Mutating a nanobody against a bacterial substrate-binding protein

The target is a protein from Bacilli annotated as a branched-chain amino acid ABC transporter substrate-binding protein, and the sequence here may be just one domain of it. The site is mostly helical, with an adjoining loop, and mixes hydrophobic side chains with several acidic ones.

Target sequence: MAVIDLDQIDAIGVEDKKLKLLIIDYLDWEYEDMHLDVLQEKINNYLVYLEDKQYIKDYGDNFEKKIIDIHFQHGVSENGLKFLNVLSSQLNDTDIFINIHLPEE

Starting nanobody (VHH, 122 residues): EVQLLESGGGEVQPGGSLRLSCAASGFRAAGNPMSWYRQAPGKQREWVSVIKIAGRTAYAESVKGRFTISRDNAKNTLYLQMSSLRAEDTAVYYCTSDVFKFHGGFELIEYWGQGTLVTVKP

All structures and binding outcomes here come from computation, and none has been measured. Numbering runs sequentially along each chain and follows no antibody scheme.

At the start, the binder's CDR1 reaches target Glu41, Asn45 and Gln90, while CDR2 lies against the target's stretch from Gln90 to Thr94. CDR3 sets three phenylalanines against the helices, and framework residues Arg71 and Asn73 meet target Glu51. Each round mutates the best binder so far, which I call the baseline.

Round 1. F102Y adds a hydroxyl to a CDR3 ring that rests against target Asp33, Leu36, Asp37, Gln40 and Phe83. With it in place, the target is predicted to be engaged far worse than by the baseline. No reliable pose emerges, so there are no new contacts to read. Possibly the ring sits too snugly to accept an extra polar group. The binder keeps Phe102.

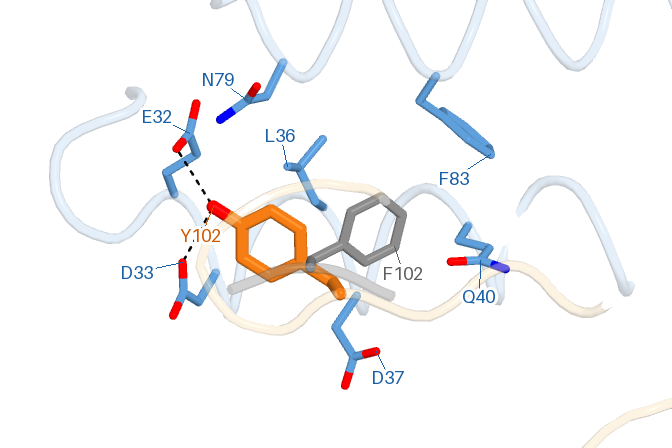
F102Y, with the old side chain in gray, the new one in orange and target residues in blue, including Asp33, Leu36, Asp37, Gln40 and Phe83. These views use one predicted model apiece and draw its polar contacts as dashes; only those that persist from model to model count as bonds in the text.

Round 2. A54M and R56G in CDR2 come with H103S in CDR3. Ala54 grazes target Glu51, Thr94 and Ile96, Arg56 hydrogen-bonds to the target's Asp93 backbone and leans on Thr94, and His103 skims target Asp33. The mutant should bind about as the baseline does, and is not kept. Met54 spreads over target Leu47, Leu50, Glu51, Leu91, Thr94 and Ile96, Gly56 loses contact, and Ser103 changes little. A gain at 54 may be cancelling a loss at 56.

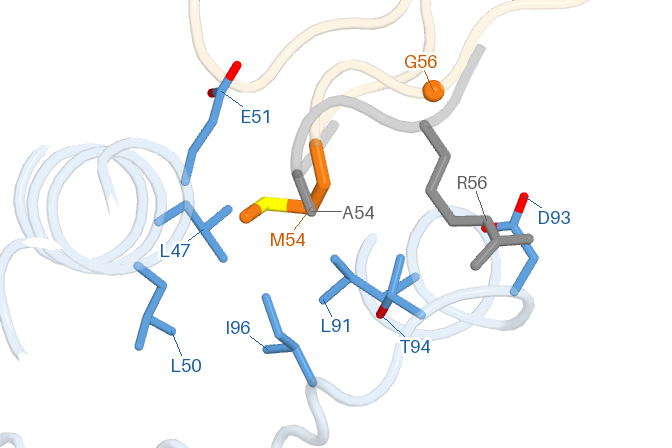
A54M and R56G beside target Leu47, Leu50, Glu51, Leu91, Asp93, Thr94 and Ile96.

Round 3. A30I enlarges a CDR1 alanine that only brushes target Val48 and Glu51. Relative to the baseline, it makes the predicted interaction much stronger. Ile30 packs against target Asn44, Leu47, Val48 and Glu51, probably burying surface that alanine cannot cover. Binder Ala54 also settles onto target Thr94, though binder Lys52 loses its salt bridge to target Asp93. A30I is carried forward.

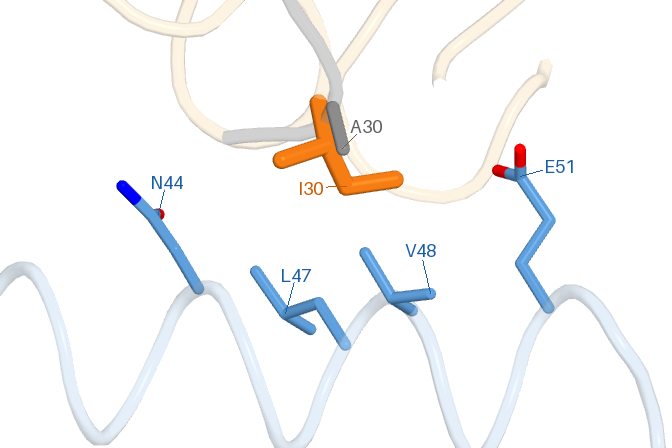
A30I with target Asn44, Leu47, Val48 and Glu51.

Round 4. I109V trims a CDR3 residue that has no lasting contact with the target. In terms of binding, it presumably leaves the binder on par with the baseline. Valine makes no regular contact either, which likely explains the indifference. The baseline is unchanged.

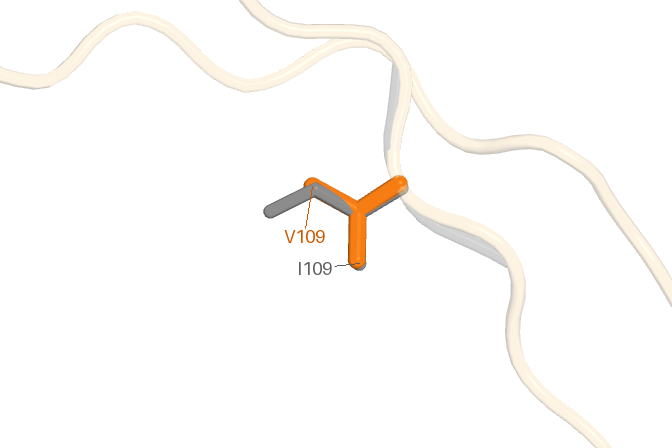
I109V, with no target residue near enough to be drawn.

Round 5. I53L moves the branch point of a CDR2 side chain lying against target Leu47, Gln90 and Leu91. With leucine in place, the modelled binder engages the target about as well as the baseline. Leu53 keeps target Gln90 and Leu91 and swaps Leu47 for Leu87, apparently an even hydrophobic trade. The mutation is not adopted here.

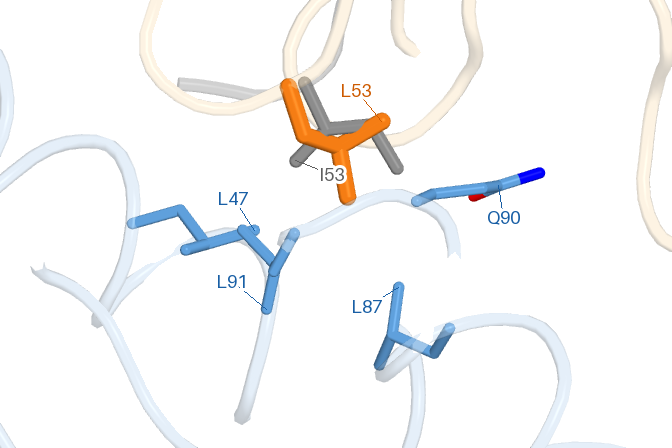
I53L among target Leu47, Leu87, Gln90 and Leu91.

Round 6. R28H in CDR1 joins G105N and F106W in CDR3. Arg28 forms a salt bridge with target Glu41 and a hydrogen bond with Asn45. Gly105 grazes target Asp33 and Asn79, and Phe106 covers target Asn79, Lys82, Phe83 and Val86. The mutant should bind far less avidly than the baseline, and is dropped. It cannot be placed with confidence. The lost charge or the added bulk could be responsible, but the three mutations cannot be separated.

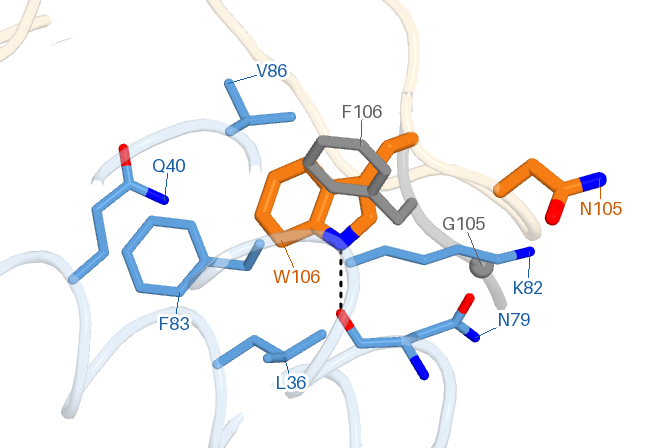
F106W and G105N near target Leu36, Gln40, Asn79, Lys82, Phe83 and Val86.

Round 7. F106Q puts a polar amide in place of the ring covering target Asn79, Lys82, Phe83 and Val86. Relative to the baseline, it makes the computed interaction weaker. Gln106 retains only target Asn79, and binder Phe100 slips off target Leu87 and Gln90. New contacts, including a hydrogen bond from binder His103 to target Asp33, do not compensate. This patch seems to prefer a broad ring face, and the baseline stands.

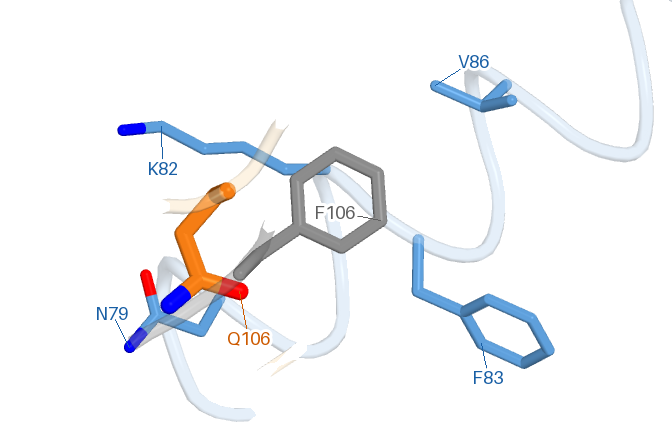
F106Q facing target Asn79, Lys82, Phe83 and Val86.

Round 8. R56K changes the CDR2 arginine that lies along target Asp93 and Thr94 and hydrogen-bonds to the Asp93 backbone. For binding, the mutant is presumably on par with the baseline. Lys56 forms a salt bridge with target Asp93, so one polar interaction plausibly replaces another. Arginine stays.

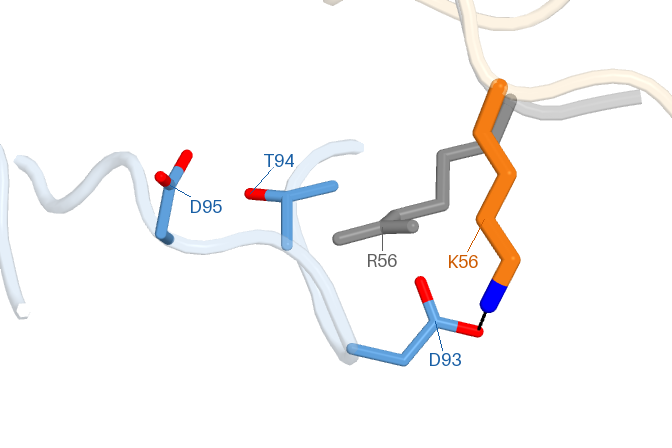
R56K next to target Asp93, Thr94 and Asp95.

Round 9. I53F and A54R in CDR2 are combined with F106R in CDR3. Ile53 touches target Leu47, Gln90 and Leu91, Ala54 touches target Thr94, and Phe106 covers the patch around target Phe83. With these in place, predicted engagement is far worse than the baseline's, and no dependable pose is found. Putting two arginines against partly hydrophobic surfaces, one beside target Lys82, may be costly, as may the bulkier residue at 53. None is kept.

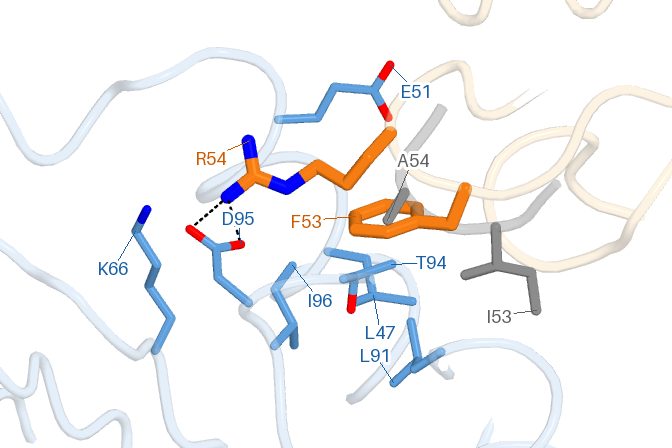
I53F and A54R with target residues including Leu47, Glu51, Leu91, Thr94 and Ile96.

Round 10. A54I in CDR2 arrives with F100P and L108E in CDR3. Ala54 rests on target Thr94, Phe100 spans target Gln40, Phe83, Val86, Leu87 and Gln90, and Leu108 skims target Val86 and Gln90. The mutant should bind more avidly than the baseline, and replaces it. Ile54 packs against target Leu47, Glu51 and Ile96, Pro100 only grazes target Gln40, and Glu108 stays peripheral. Binder Phe102 gains contact with target Asp33. Better filling at 54 or a stiffer CDR3 might outweigh the lost ring, but no single mutation can take the credit.

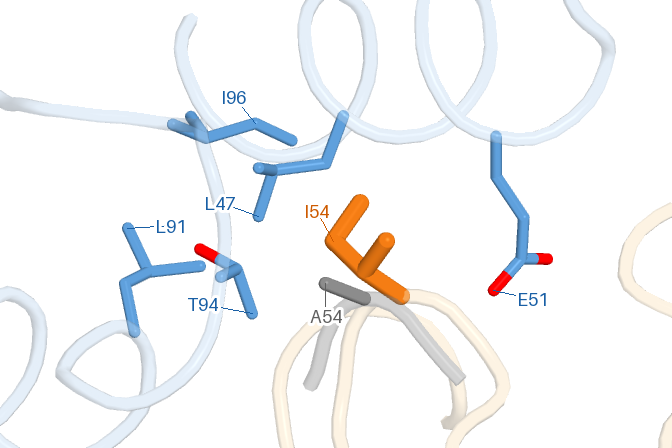
A54I beside target Leu47, Glu51, Leu91, Thr94 and Ile96.

Round 11. R56Q in CDR2 accompanies G104Y and G105L in CDR3. In this baseline, Arg56 pairs with target Asp93, touches Thr94 and hydrogen-bonds to the Gln90 backbone. The Gly104 backbone bonds to target Asp33, and Gly105 brushes target Asp33 and Asn79. Together the mutations make the predicted interaction far weaker than the baseline's. Tyr104 reaches target Leu36, Asn79, Lys82 and Phe83, but the backbone bond is gone, and Gln56 and Leu105 make only glancing contact. The new packing probably cannot repay the lost polar bonds and glycine flexibility. The set is discarded.

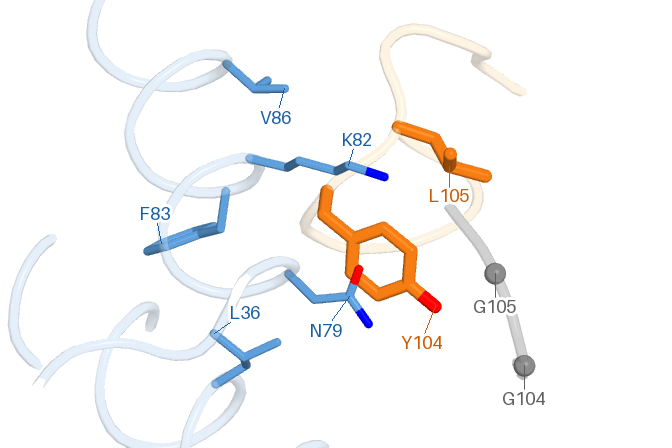
G104Y and G105L, with the old binder laid onto the new pose, near target Leu36, Asn79, Lys82, Phe83 and Val86.

Round 12. E108D shortens a CDR3 side chain that just reaches target Val86 and Gln90. In terms of binding, it presumably makes the binder far inferior to the baseline. Asp108 has no persistent contact, binder Phe102 comes off target Asp33 and Asp37, and binder Gly104 loses its bond to Asp33. The light contacts at 108 hardly explain so large an effect, which suggests a shift of the loop. Glutamate is retained.

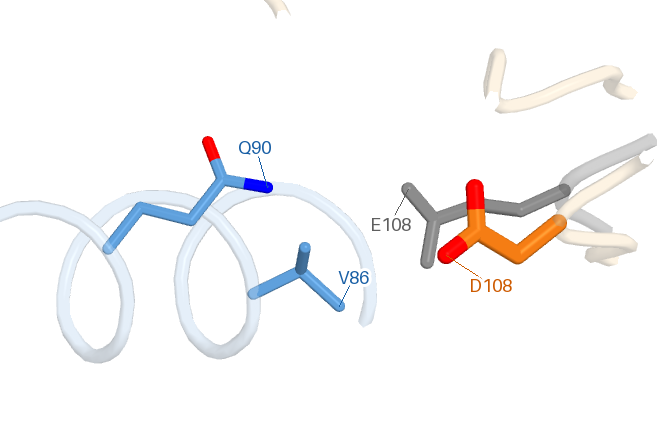
E108D with target Val86 and Gln90.

Round 13. G31T gives a side chain to a CDR1 glycine in faint contact with target Asn44 and Gln90. With it in place, the target is expected to be engaged far worse than by the baseline. Thr31 packs against target Asn44, while binder Arg28 and Ile30 both lose that contact. Threonine may be crowding its neighbors away or straining the backbone, and glycine stays.

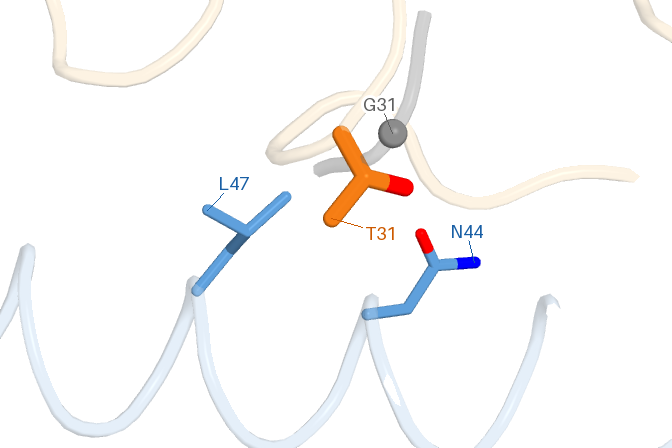
G31T near target Asn44 and Leu47.

Round 14. I53L returns, now next to binder Ile54, with Ile53 touching only target Gln90 and Leu91. The mutant should bind more avidly than the baseline, and is carried forward. Leu53 touches the same two residues, so the contacts do not explain the gain. Since this swap is neutral in round 5, its value seems to depend on the mutations adopted in between.

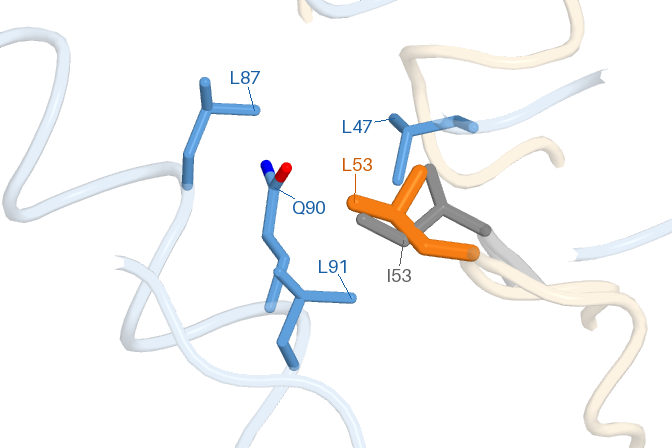
I53L alongside target Leu47, Leu87, Gln90 and Leu91.

Round 15. R56G, alone this time, removes the CDR2 side chain that holds target Asp93 by a salt bridge and a backbone hydrogen bond and lies on Thr94. Relative to the baseline, it weakens the modelled interaction. Gly56 keeps none of these contacts, and binder Gly55 loses its backbone bond to target Glu51. This supports the idea that the other mutations in round 2 mask a cost. Arginine remains.

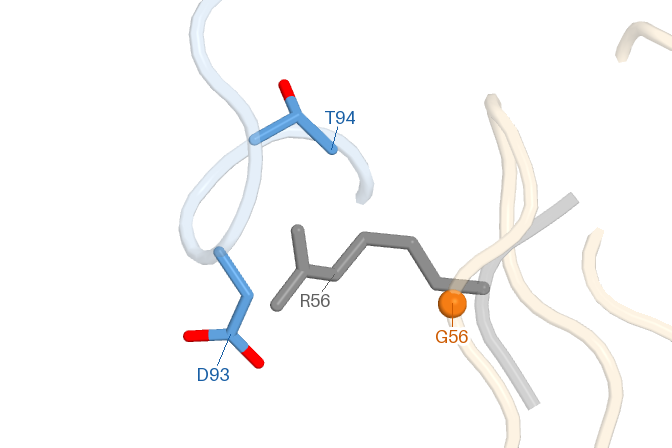
R56G beside target Asp93 and Thr94.

Round 16. A29F and I30V in CDR1 come with E108L in CDR3. Ala29 makes no regular contact, Ile30 sits on target Asn44, Leu47, Val48 and Glu51, and Glu108 skims target Val86 and Gln90. As a binder, the mutant is presumably far inferior to the baseline, and is set aside. Its pose is too uncertain to interpret. Reduced filling at 30 would fit round 3, but either of the other mutations could contribute.

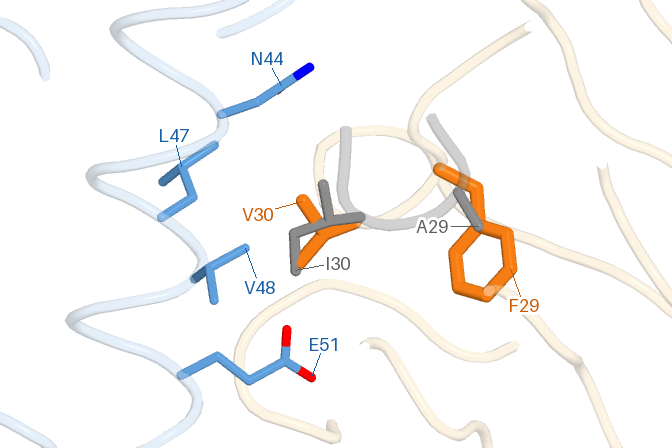
I30V and A29F with target Asn44, Leu47, Val48 and Glu51.

Round 17. G55K in CDR2 joins P100A and F102E in CDR3. The Gly55 backbone bonds to target Glu51, Pro100 grazes target Gln40 and Phe83, and Phe102 nestles among target Asp33, Leu36, Asp37, Gln40 and Phe83. With all three in place, computed engagement is far worse than the baseline's. Lys55 preserves the backbone bond and Ala100 brushes target Val86, but Glu102 loses the ring's packing and puts a negative charge near target Asp37. That is a likely cause, though it is not isolated. The baseline holds.

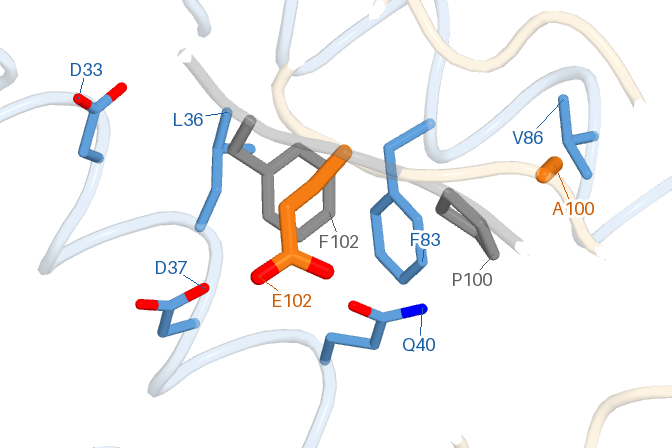
F102E and P100A among target Asp33, Leu36, Asp37, Gln40, Phe83 and Val86.

Round 18. F102R puts a positive side chain in place of that same ring, which contacts target Leu36, Gln40, Phe83 and the two aspartates. The mutant should bind far less avidly than the baseline. Arg102 makes a salt bridge with target Asp37 and hydrogen bonds to Gln40 and the Asp33 backbone, yet it misses Phe83. Binder Gly104 also lets go of target Asp33, as binder Phe106 does of target Val86. Matching charge apparently cannot replace the phenyl ring's fit, so phenylalanine stays.

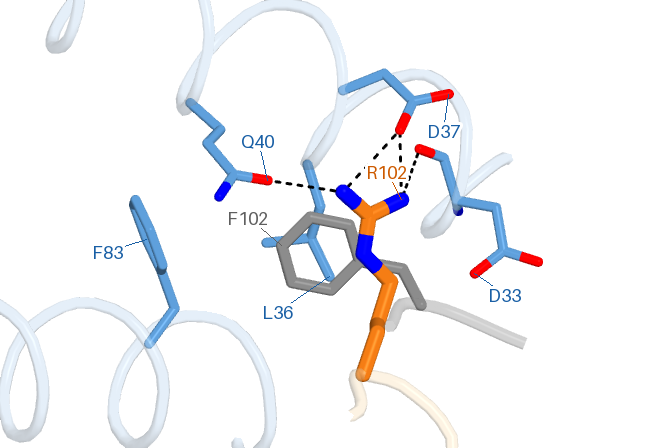
F102R with target Asp33, Leu36, Asp37, Gln40 and Phe83.

Round 19. A58E in CDR2 is combined with F106Y and I109V in CDR3. Ala58 and Ile109 have no lasting contacts, while Phe106 covers target Asn79, Lys82, Phe83 and Val86. Relative to the baseline, the trio makes the predicted interaction stronger, and is adopted. Tyr106 keeps the same partners, binder Pro100 settles onto target Phe83, and Val109 stays out of contact. Glu58 lies near target Asp93, a pairing that would normally repel. Subtly better CDR3 packing is possible, but the contacts do not show which mutation helps.

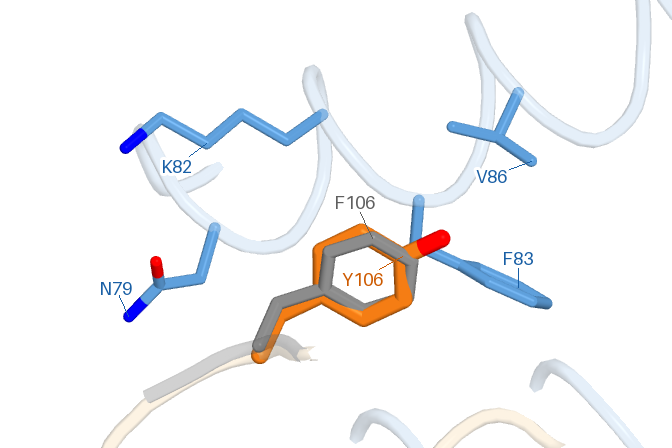
F106Y facing target Asn79, Lys82, Phe83 and Val86.

The best design overall is the one from round 19, which carries A30I, I53L, A54I, A58E, F100P, F106Y, L108E and I109V. Its interface is modelled with confidence, and it is predicted to bind far better than the starting nanobody.

Final sequence: EVQLLESGGGEVQPGGSLRLSCAASGFRAIGNPMSWYRQAPGKQREWVSVIKLIGRTEYAESVKGRFTISRDNAKNTLYLQMSSLRAEDTAVYYCTSDVPKFHGGYEEVEYWGQGTLVTVKP

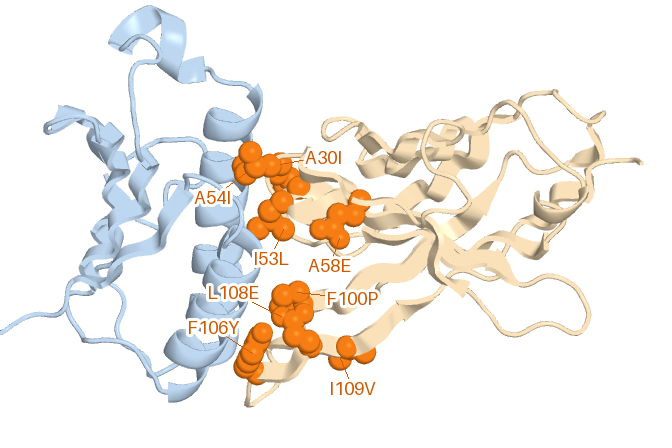
The whole final complex, with the target in pale blue, the binder in pale orange and side chains that differ from the start as orange spheres.

So what does this target want? The predictions favor medium-sized aliphatic side chains over the surface around target Leu47, Val48, Leu91 and Ile96. Isoleucine at binder position 30 is the clearest single gain, leucine at 53 helps only in the later background, and isoleucine at 54 belongs to a favorable combination. In CDR3 they favor two aromatic rings: phenylalanine at 102, against target Leu36 and Phe83, and phenylalanine or tyrosine at 106, against target Lys82, Phe83 and Val86.

Around that core, the favored design meets the target's acids with positive charges: binder Arg28 with target Glu41, binder Arg71 with target Glu51, and binder Lys52 and Arg56 with target Asp93. Of these, only position 56 is tested alone, and there lysine appears to serve as well as arginine.

The predictions argue against tyrosine or a charged residue at binder position 102, glutamine at 106, glycine at 56 and shortening Glu108 to aspartate. They also favor keeping binder Gly31 and, less certainly, Gly104 and Gly105, since side chains added there come with the loss of existing contacts.